# Side-chain substitutions in a nanobody against bacterial malate dehydrogenase

Target, bacterial malate dehydrogenase (possibly one domain of it): MTLKPPVRIAVTGAAGQIAYATLFRIAGGIMLGRDQPVILQLLDLPQAQQALRGVIMEMQDCAFPLLADIFATDDPEVAFKDADIALLIGARPRTQGMERADLLHANAEIFKIQGAALNKVANRNVKVLVVGNPANTNAYIAMKSAPDIPPENFTALMRLDHHRAVS

Starting nanobody: QVQLVESGGGLVQAGGSLRLSCAASGFTGRIDGMYWYRQAPGKEREWVAAINVVNGRKRYADSVKGRFTISRDNAKNTVYLQMNSLKPEDTAVYYCNVQAITSSGRYADYWGQGTQVTVSA

In silico complex, binder last:
Amino acid sequence: MTLKPPVRIAVTGAAGQIAYATLFRIAGGIMLGRDQPVILQLLDLPQAQQALRGVIMEMQDCAFPLLADIFATDDPEVAFKDADIALLIGARPRTQGMERADLLHANAEIFKIQGAALNKVANRNVKVLVVGNPANTNAYIAMKSAPDIPPENFTALMRLDHHRAVS
Amino acid sequence: QVQLVESGGGLVQAGGSLRLSCAASGFTGRIDGMYWYRQAPGKEREWVAAINVVNGRKRYADSVKGRFTISRDNAKNTVYLQMNSLKPEDTAVYYCNVQAITSSGRYADYWGQGTQVTVSA
Repeated sequence: MTLKPPVRIAVTGAAGQIAYATLFRIAGGIMLGRDQPVILQLLDLPQAQQALRGVIMEMQDCAFPLLADIFATDDPEVAFKDADIALLIGARPRTQGMERADLLHANAEIFKIQGAALNKVANRNVKVLVVGNPANTNAYIAMKSAPDIPPENFTALMRLDHHRAVS
Repeated sequence: QVQLVESGGGLVQAGGSLRLSCAASGFTGRIDGMYWYRQAPGKEREWVAAINVVNGRKRYADSVKGRFTISRDNAKNTVYLQMNSLKPEDTAVYYCNVQAITSSGRYADYWGQGTQVTVSA
């Protein structure tokens, strides 16, 4: 079997439950196919880095043939560097005492920062998949913050367990 | 290192007042909101009050409206809860909660260790 060149996949919120299941599916070839090696570039908070190291050790013990490399970082410019795919998982959840406008403003800040980092260091044709709700609004904000990336590369995903090829 | 330190709890008679404070330090991003929660023995933690750090809007649970006031000292990253007309049902551990957007574009949620408030009949 001839393997394709590795694809770099950045994953935010990587210590979370949604990301965990997704990482194993990617490494197993379920998302991108059995001839597509991957490099997983995991981003989460500084306090989540020890948990991410545990996930990495677990995945390395599984010896996935398609997992060419995996690393964790708390720096978005390291996580997004040369990324071919970026999975932006998680957003600011609504808490009691928070109005809808406040939630939209907080999420706008989150996705402006992530979009700007993608624009600076990702592959120019990076495909950006936004999972954090409200996914459509958050994807639009990330797109507007990354003017050097084609707007059609930004997609809002309602569920990660659908194995959609996103163009 | 992010730290939240609550203080000001204690024992007070019904009808009395207490002022809680929570000093927040070690943030590398922007504080988005500051919150007070409480947990009575055998009950789930419940929201009490919130202040939006960006626009200063204050919100209260119905059970404390008109009796409690949340405020903030912008210069010190400190949030306060002025509790007036206290009732025995206000007896709980009160927790400070700070929600922030980090410089990495991530949402982060921090909790203090809590301070005990006991209101005697």

The site on the target combined a largely hydrophobic patch (Leu45, Pro76, Ala106, Ile110) with a polar loop from Arg92 to Glu99 and the helix carrying Asp102. The nanobody's CDR3 covered the patch and, with CDR1, held target Arg92, while CDR2 faced the acidic Glu99 and Asp102. Numbering runs sequentially along each chain and follows no antibody scheme.

All structures and binding effects here are a prediction model's plausible guesses, and none was measured.

## 1. p.Thr102Ile

Modelling p.Thr102Ile in CDR3 suggested poorer binding than for the starting design. Threonine had only grazed target Leu45 and Ile113, and isoleucine settled against Leu45. However, two hydrogen bonds vanished elsewhere, from binder Tyr35 to target Thr95 and from binder Asn55 to target Asp102, which may have outweighed the packing. The starting design remained the template, meaning the best design so far.

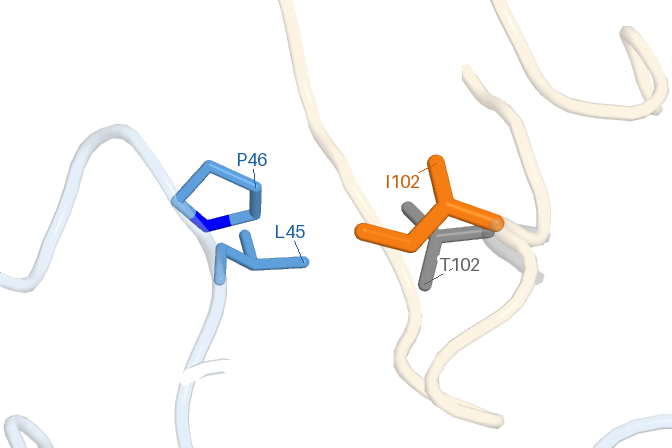
The p.Thr102Ile substitution beside target Leu45 and Pro46, with the old side chain gray, the new one orange and target residues blue. Only one of the repeated predictions is pictured each time, with dashes for its possible hydrogen bonds; the discussion ignores those that don't recur across predictions.

## 2. p.Asn52Met

Predicted affinity improved with p.Asn52Met in CDR2. Asparagine had hydrogen-bonded to target Asp102, whereas methionine lay against it. Binder Val54 also gained contact with target His105, and binder Gln99 a hydrogen bond to target Thr95, although binder Ala50 left target Gly97. With other CDR2 residues available to pair with the acid, a flexible nonpolar side chain may have been more useful here. This became the template.

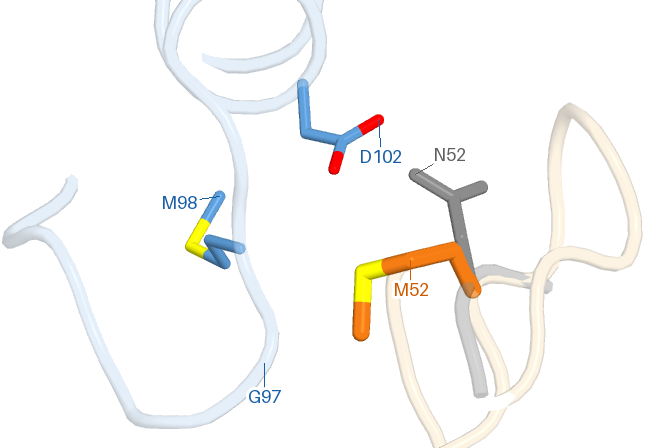
The p.Asn52Met substitution with target Gly97, Met98 and Asp102.

## 3. p.Thr102Ser

After p.Thr102Ser, the target was expected to be bound about as well as by the template. Like threonine, serine only brushed target Leu45 and Ile113, now along with Pro46. Nearby, binder Ser104 traded contact with target Pro76 for a hydrogen bond to the Asp74 backbone. The threonine methyl apparently contributed little, and the template was kept.

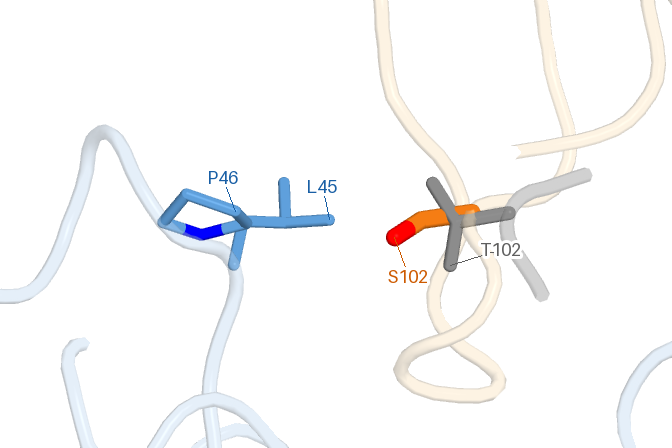
The p.Thr102Ser substitution near target Leu45 and Pro46.

## 4. p.Arg59Tyr

In CDR2, p.Arg59Tyr made modelled binding weaker. Arginine had rested on target Gly97 and formed a salt bridge with Glu99. Tyrosine touched both and hydrogen-bonded to Asp102, but carried no charge. Binder Arg57 meanwhile lost its salt bridge to target Asp102 and its packing against Glu99, and binder Gln99 lost its bond to target Thr95. This wider disturbance plausibly explained the loss, and Arg59 stayed.

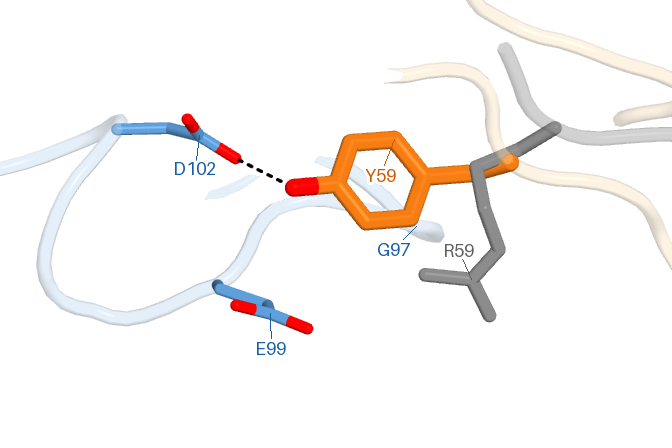
The p.Arg59Tyr substitution with target Gly97, Glu99 and Asp102.

## 5. p.Tyr110His

Against the template, the computed outcome of p.Tyr110His in CDR3 was a loss. Both rings made only marginal contact with target Gln47, so the contacts did not explain the result. The binder kept Tyr110.

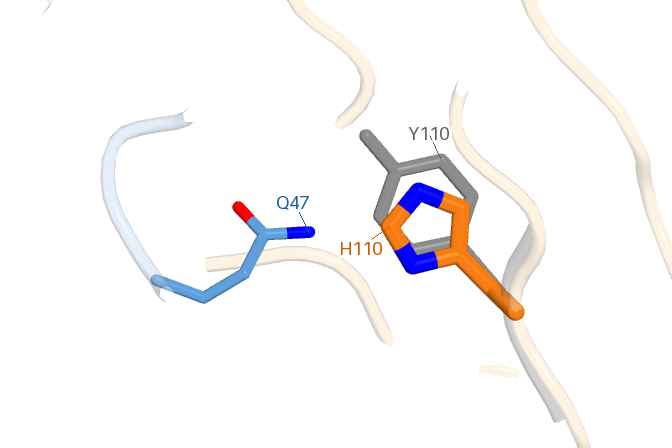
The p.Tyr110His substitution beside target Gln47.

## 6. p.Arg106Tyr

The prediction for p.Arg106Tyr in CDR3 pointed to poorer binding. Arginine had lain against target Thr12 and Leu45 and hydrogen-bonded to the Ile89 backbone. Tyrosine instead spread across Leu43 to Pro46, Asp74 and Pro76, bonding to the backbones of Asp74 and Asp75. The broader contact did not help, perhaps because the rigid ring fitted awkwardly, and the substitution was dropped.

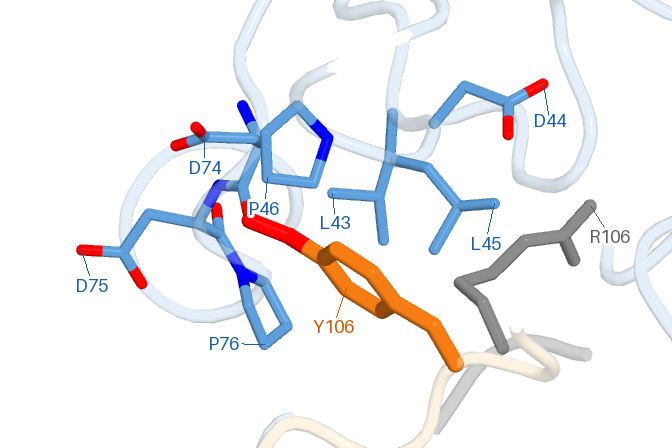
The p.Arg106Tyr substitution among target Leu43 to Pro46 and Asp74 to Pro76.

## 7. p.Val54Pro

With p.Val54Pro in CDR2, computed affinity rose. Valine and proline both leaned on target His105, so no new partner accounted for the gain. Proline restricts the backbone and may have steadied the loop in a suitable shape. It joined Met52 in the template.

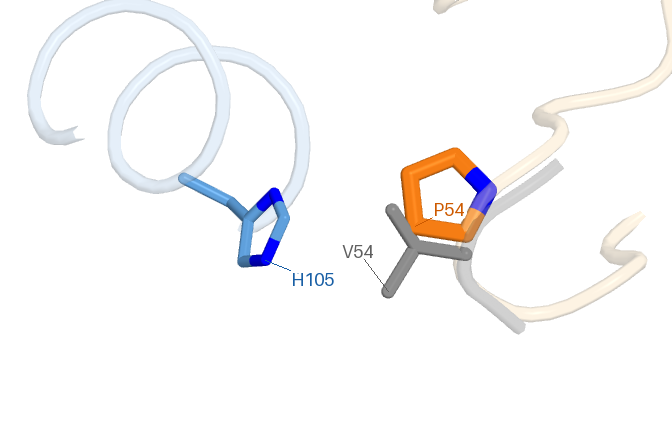
The p.Val54Pro substitution against target His105.

## 8. p.Ser104Ala

Following p.Ser104Ala in CDR3, predicted binding matched the template's about evenly. Either side chain sat against target Pro76, suggesting that the hydroxyl was dispensable. Serine was retained.

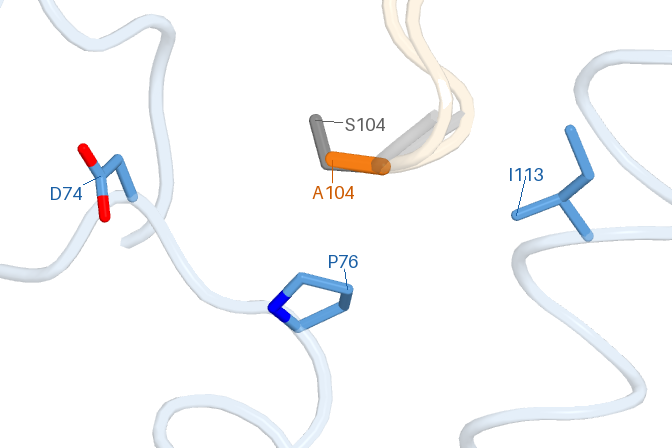
The p.Ser104Ala substitution with target Asp74, Pro76 and Ile113.

## 9. p.Arg106Leu

In this round, p.Arg106Leu made predicted binding stronger. In the current template, arginine had a salt bridge to target Asp44 besides its contacts with Thr12, Leu45 and the Ile89 backbone. Leucine gave up the polar bonds and nestled against Leu43, Asp44 and Leu45.

Burying a charge costs hydration, which a salt bridge does not always repay. Since tyrosine had fared worse, the spot seemed to prefer a compact aliphatic group to a large ring or a charge. Leu106 was carried forward.

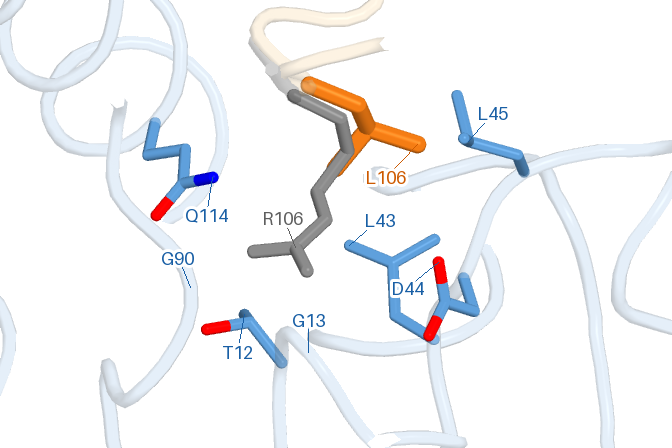
The p.Arg106Leu substitution with target residues including Thr12, Leu43, Asp44 and Leu45.

## 10. p.Thr102Leu

Relative to the template, p.Thr102Leu was a wash in modelled binding. Leucine turned threonine's glancing contact with target Leu45 into real packing. As with isoleucine, reaching that residue brought no net benefit, and Thr102 stayed.

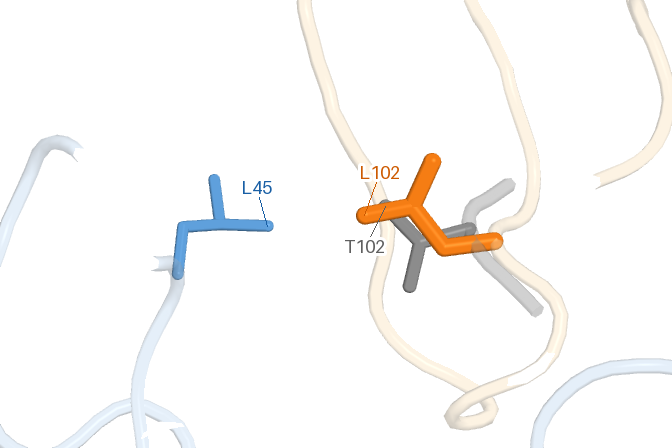
The p.Thr102Leu substitution next to target Leu45.

## 11. p.Arg59Asn

Modelling p.Arg59Asn suggested essentially unchanged binding. Asparagine lost the salt bridge to target Glu99, but stayed against Gly97 and hydrogen-bonded to its backbone. The charge therefore seemed replaceable, so tyrosine's earlier loss more likely came from its bulk and its effect on neighbours. The template kept arginine.

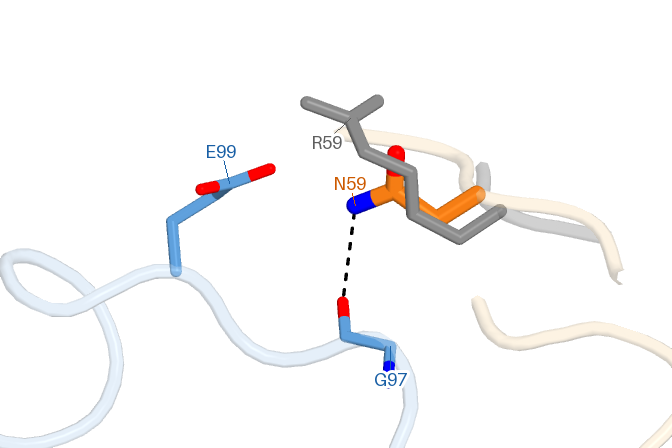
The p.Arg59Asn substitution with target Gly97 and Glu99.

## 12. p.Ser104His

Expected affinity was about unaltered by p.Ser104His. Histidine preserved serine's contact with target Pro76, adding Asp75 and a hydrogen bond to the Asp74 backbone. The position appeared tolerant of different sizes without rewarding extra contact, and the template stood.

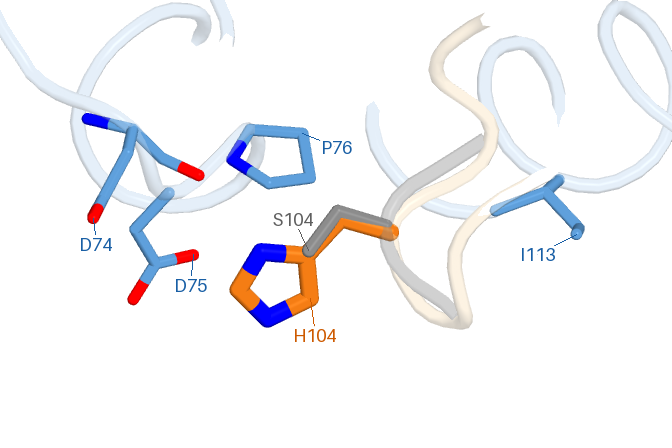
The p.Ser104His substitution near target Asp74, Asp75, Pro76 and Ile113.

## 13. p.Ala108His

After p.Ala108His in CDR3, the target was predicted to be bound less well than by the template. Both residues touched target Leu45, but binder Tyr35 exchanged its hydrogen bond to target Arg92 for one to the Gln96 backbone, while binder Arg30 gained packing against target Glu109. The larger side chain may have shifted the nanobody's grip on Arg92. Alanine remained.

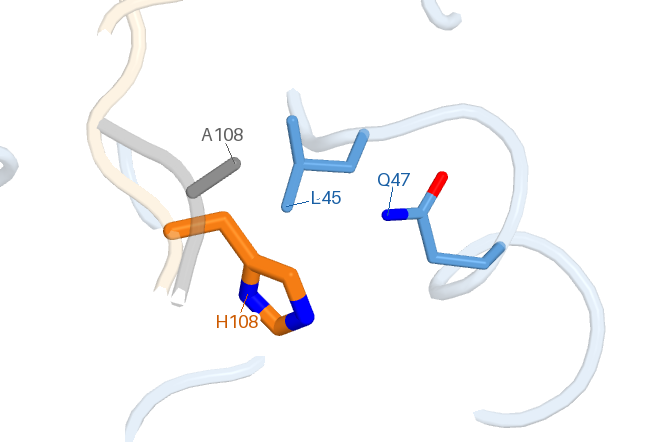
The p.Ala108His substitution beside target Leu45 and Gln47.

## 14. p.Ile101Lys

In CDR3, p.Ile101Lys made computed binding far weaker. Isoleucine had covered Ala106, Glu109 and Ile110 on a target helix. The lysine variant could not be placed reliably, so its contacts were unknown. A charge probably suited this mostly nonpolar surface poorly, despite the nearby glutamate. Ile101 was kept.

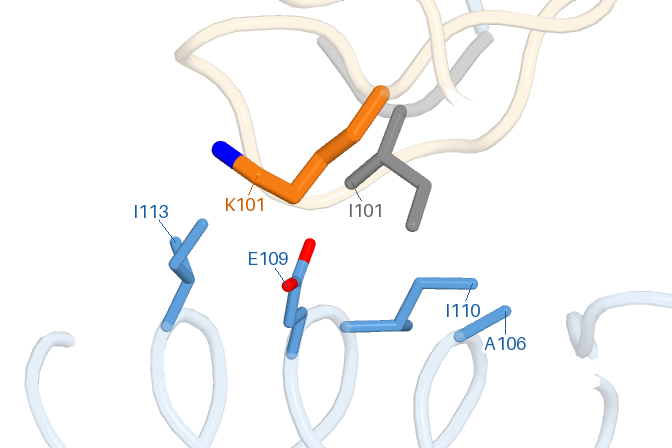
The p.Ile101Lys substitution with target Ala106, Glu109, Ile110 and Ile113.

## 15. p.Gly105Phe

Compared with the template, p.Gly105Phe in CDR3 was a large predicted loss. The backbone hydrogen bond to target Gln114 survived, and the ring reached Ile113. Binder Arg59 and Thr102 gained packing against target Glu99 and Leu45, respectively, while binder Ser104 moved from target Pro76 to the Asp74 backbone. These contacts did not explain so large a drop. Possibly the loop needed glycine's small size or backbone freedom, and glycine stayed.

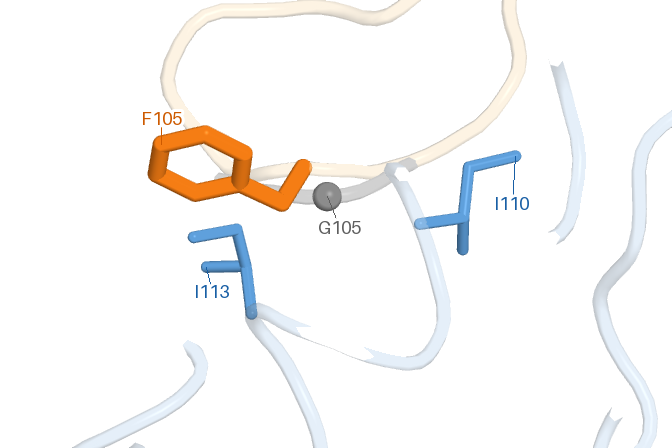
The p.Gly105Phe substitution near target Ile110 and Ile113.

## The final design and what the target wants

The best design came from round 9 and carried p.Asn52Met, p.Val54Pro and p.Arg106Leu. Its predicted binding was far better than the starting design's, with a confidently modelled interface.

Final nanobody: QVQLVESGGGLVQAGGSLRLSCAASGFTGRIDGMYWYRQAPGKEREWVAAIMVPNGRKRYADSVKGRFTISRDNAKNTVYLQMNSLKPEDTAVYYCNVQAITSSGLYADYWGQGTQVTVSA

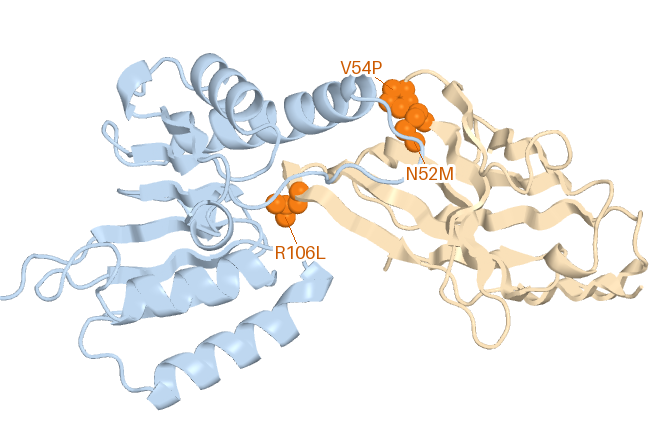
The final complex, with the target pale blue, the binder pale orange and side chains that differ from the start as orange spheres.

On the hydrophobic side, the predictions favored aliphatic CDR3 residues: Ile101 against the target helix and Leu106 against target Leu43 to Leu45, with small residues kept at Gly105 and Ala108. In CDR2 they favored nonpolar Met52 against target Met98 and Asp102, and Pro54 against His105.

Polar contacts completed the modelled interface, though most were never varied. Binder Asp32, Tyr35 and Gln99 held target Arg92, binder Asn55 and Arg57 paired with target Asp102, and binder Arg30 and Arg59 bridged to target Glu109 and Glu99, respectively. Binder Tyr110 hydrogen-bonded to target Gln47.

Binder position 104 tolerated alanine or histidine, 59 asparagine, and 102 serine or leucine, though not isoleucine. The predictions argued most strongly against lysine at 101 and phenylalanine at 105, and also against tyrosine at 59 or 106 and histidine at 108 or 110.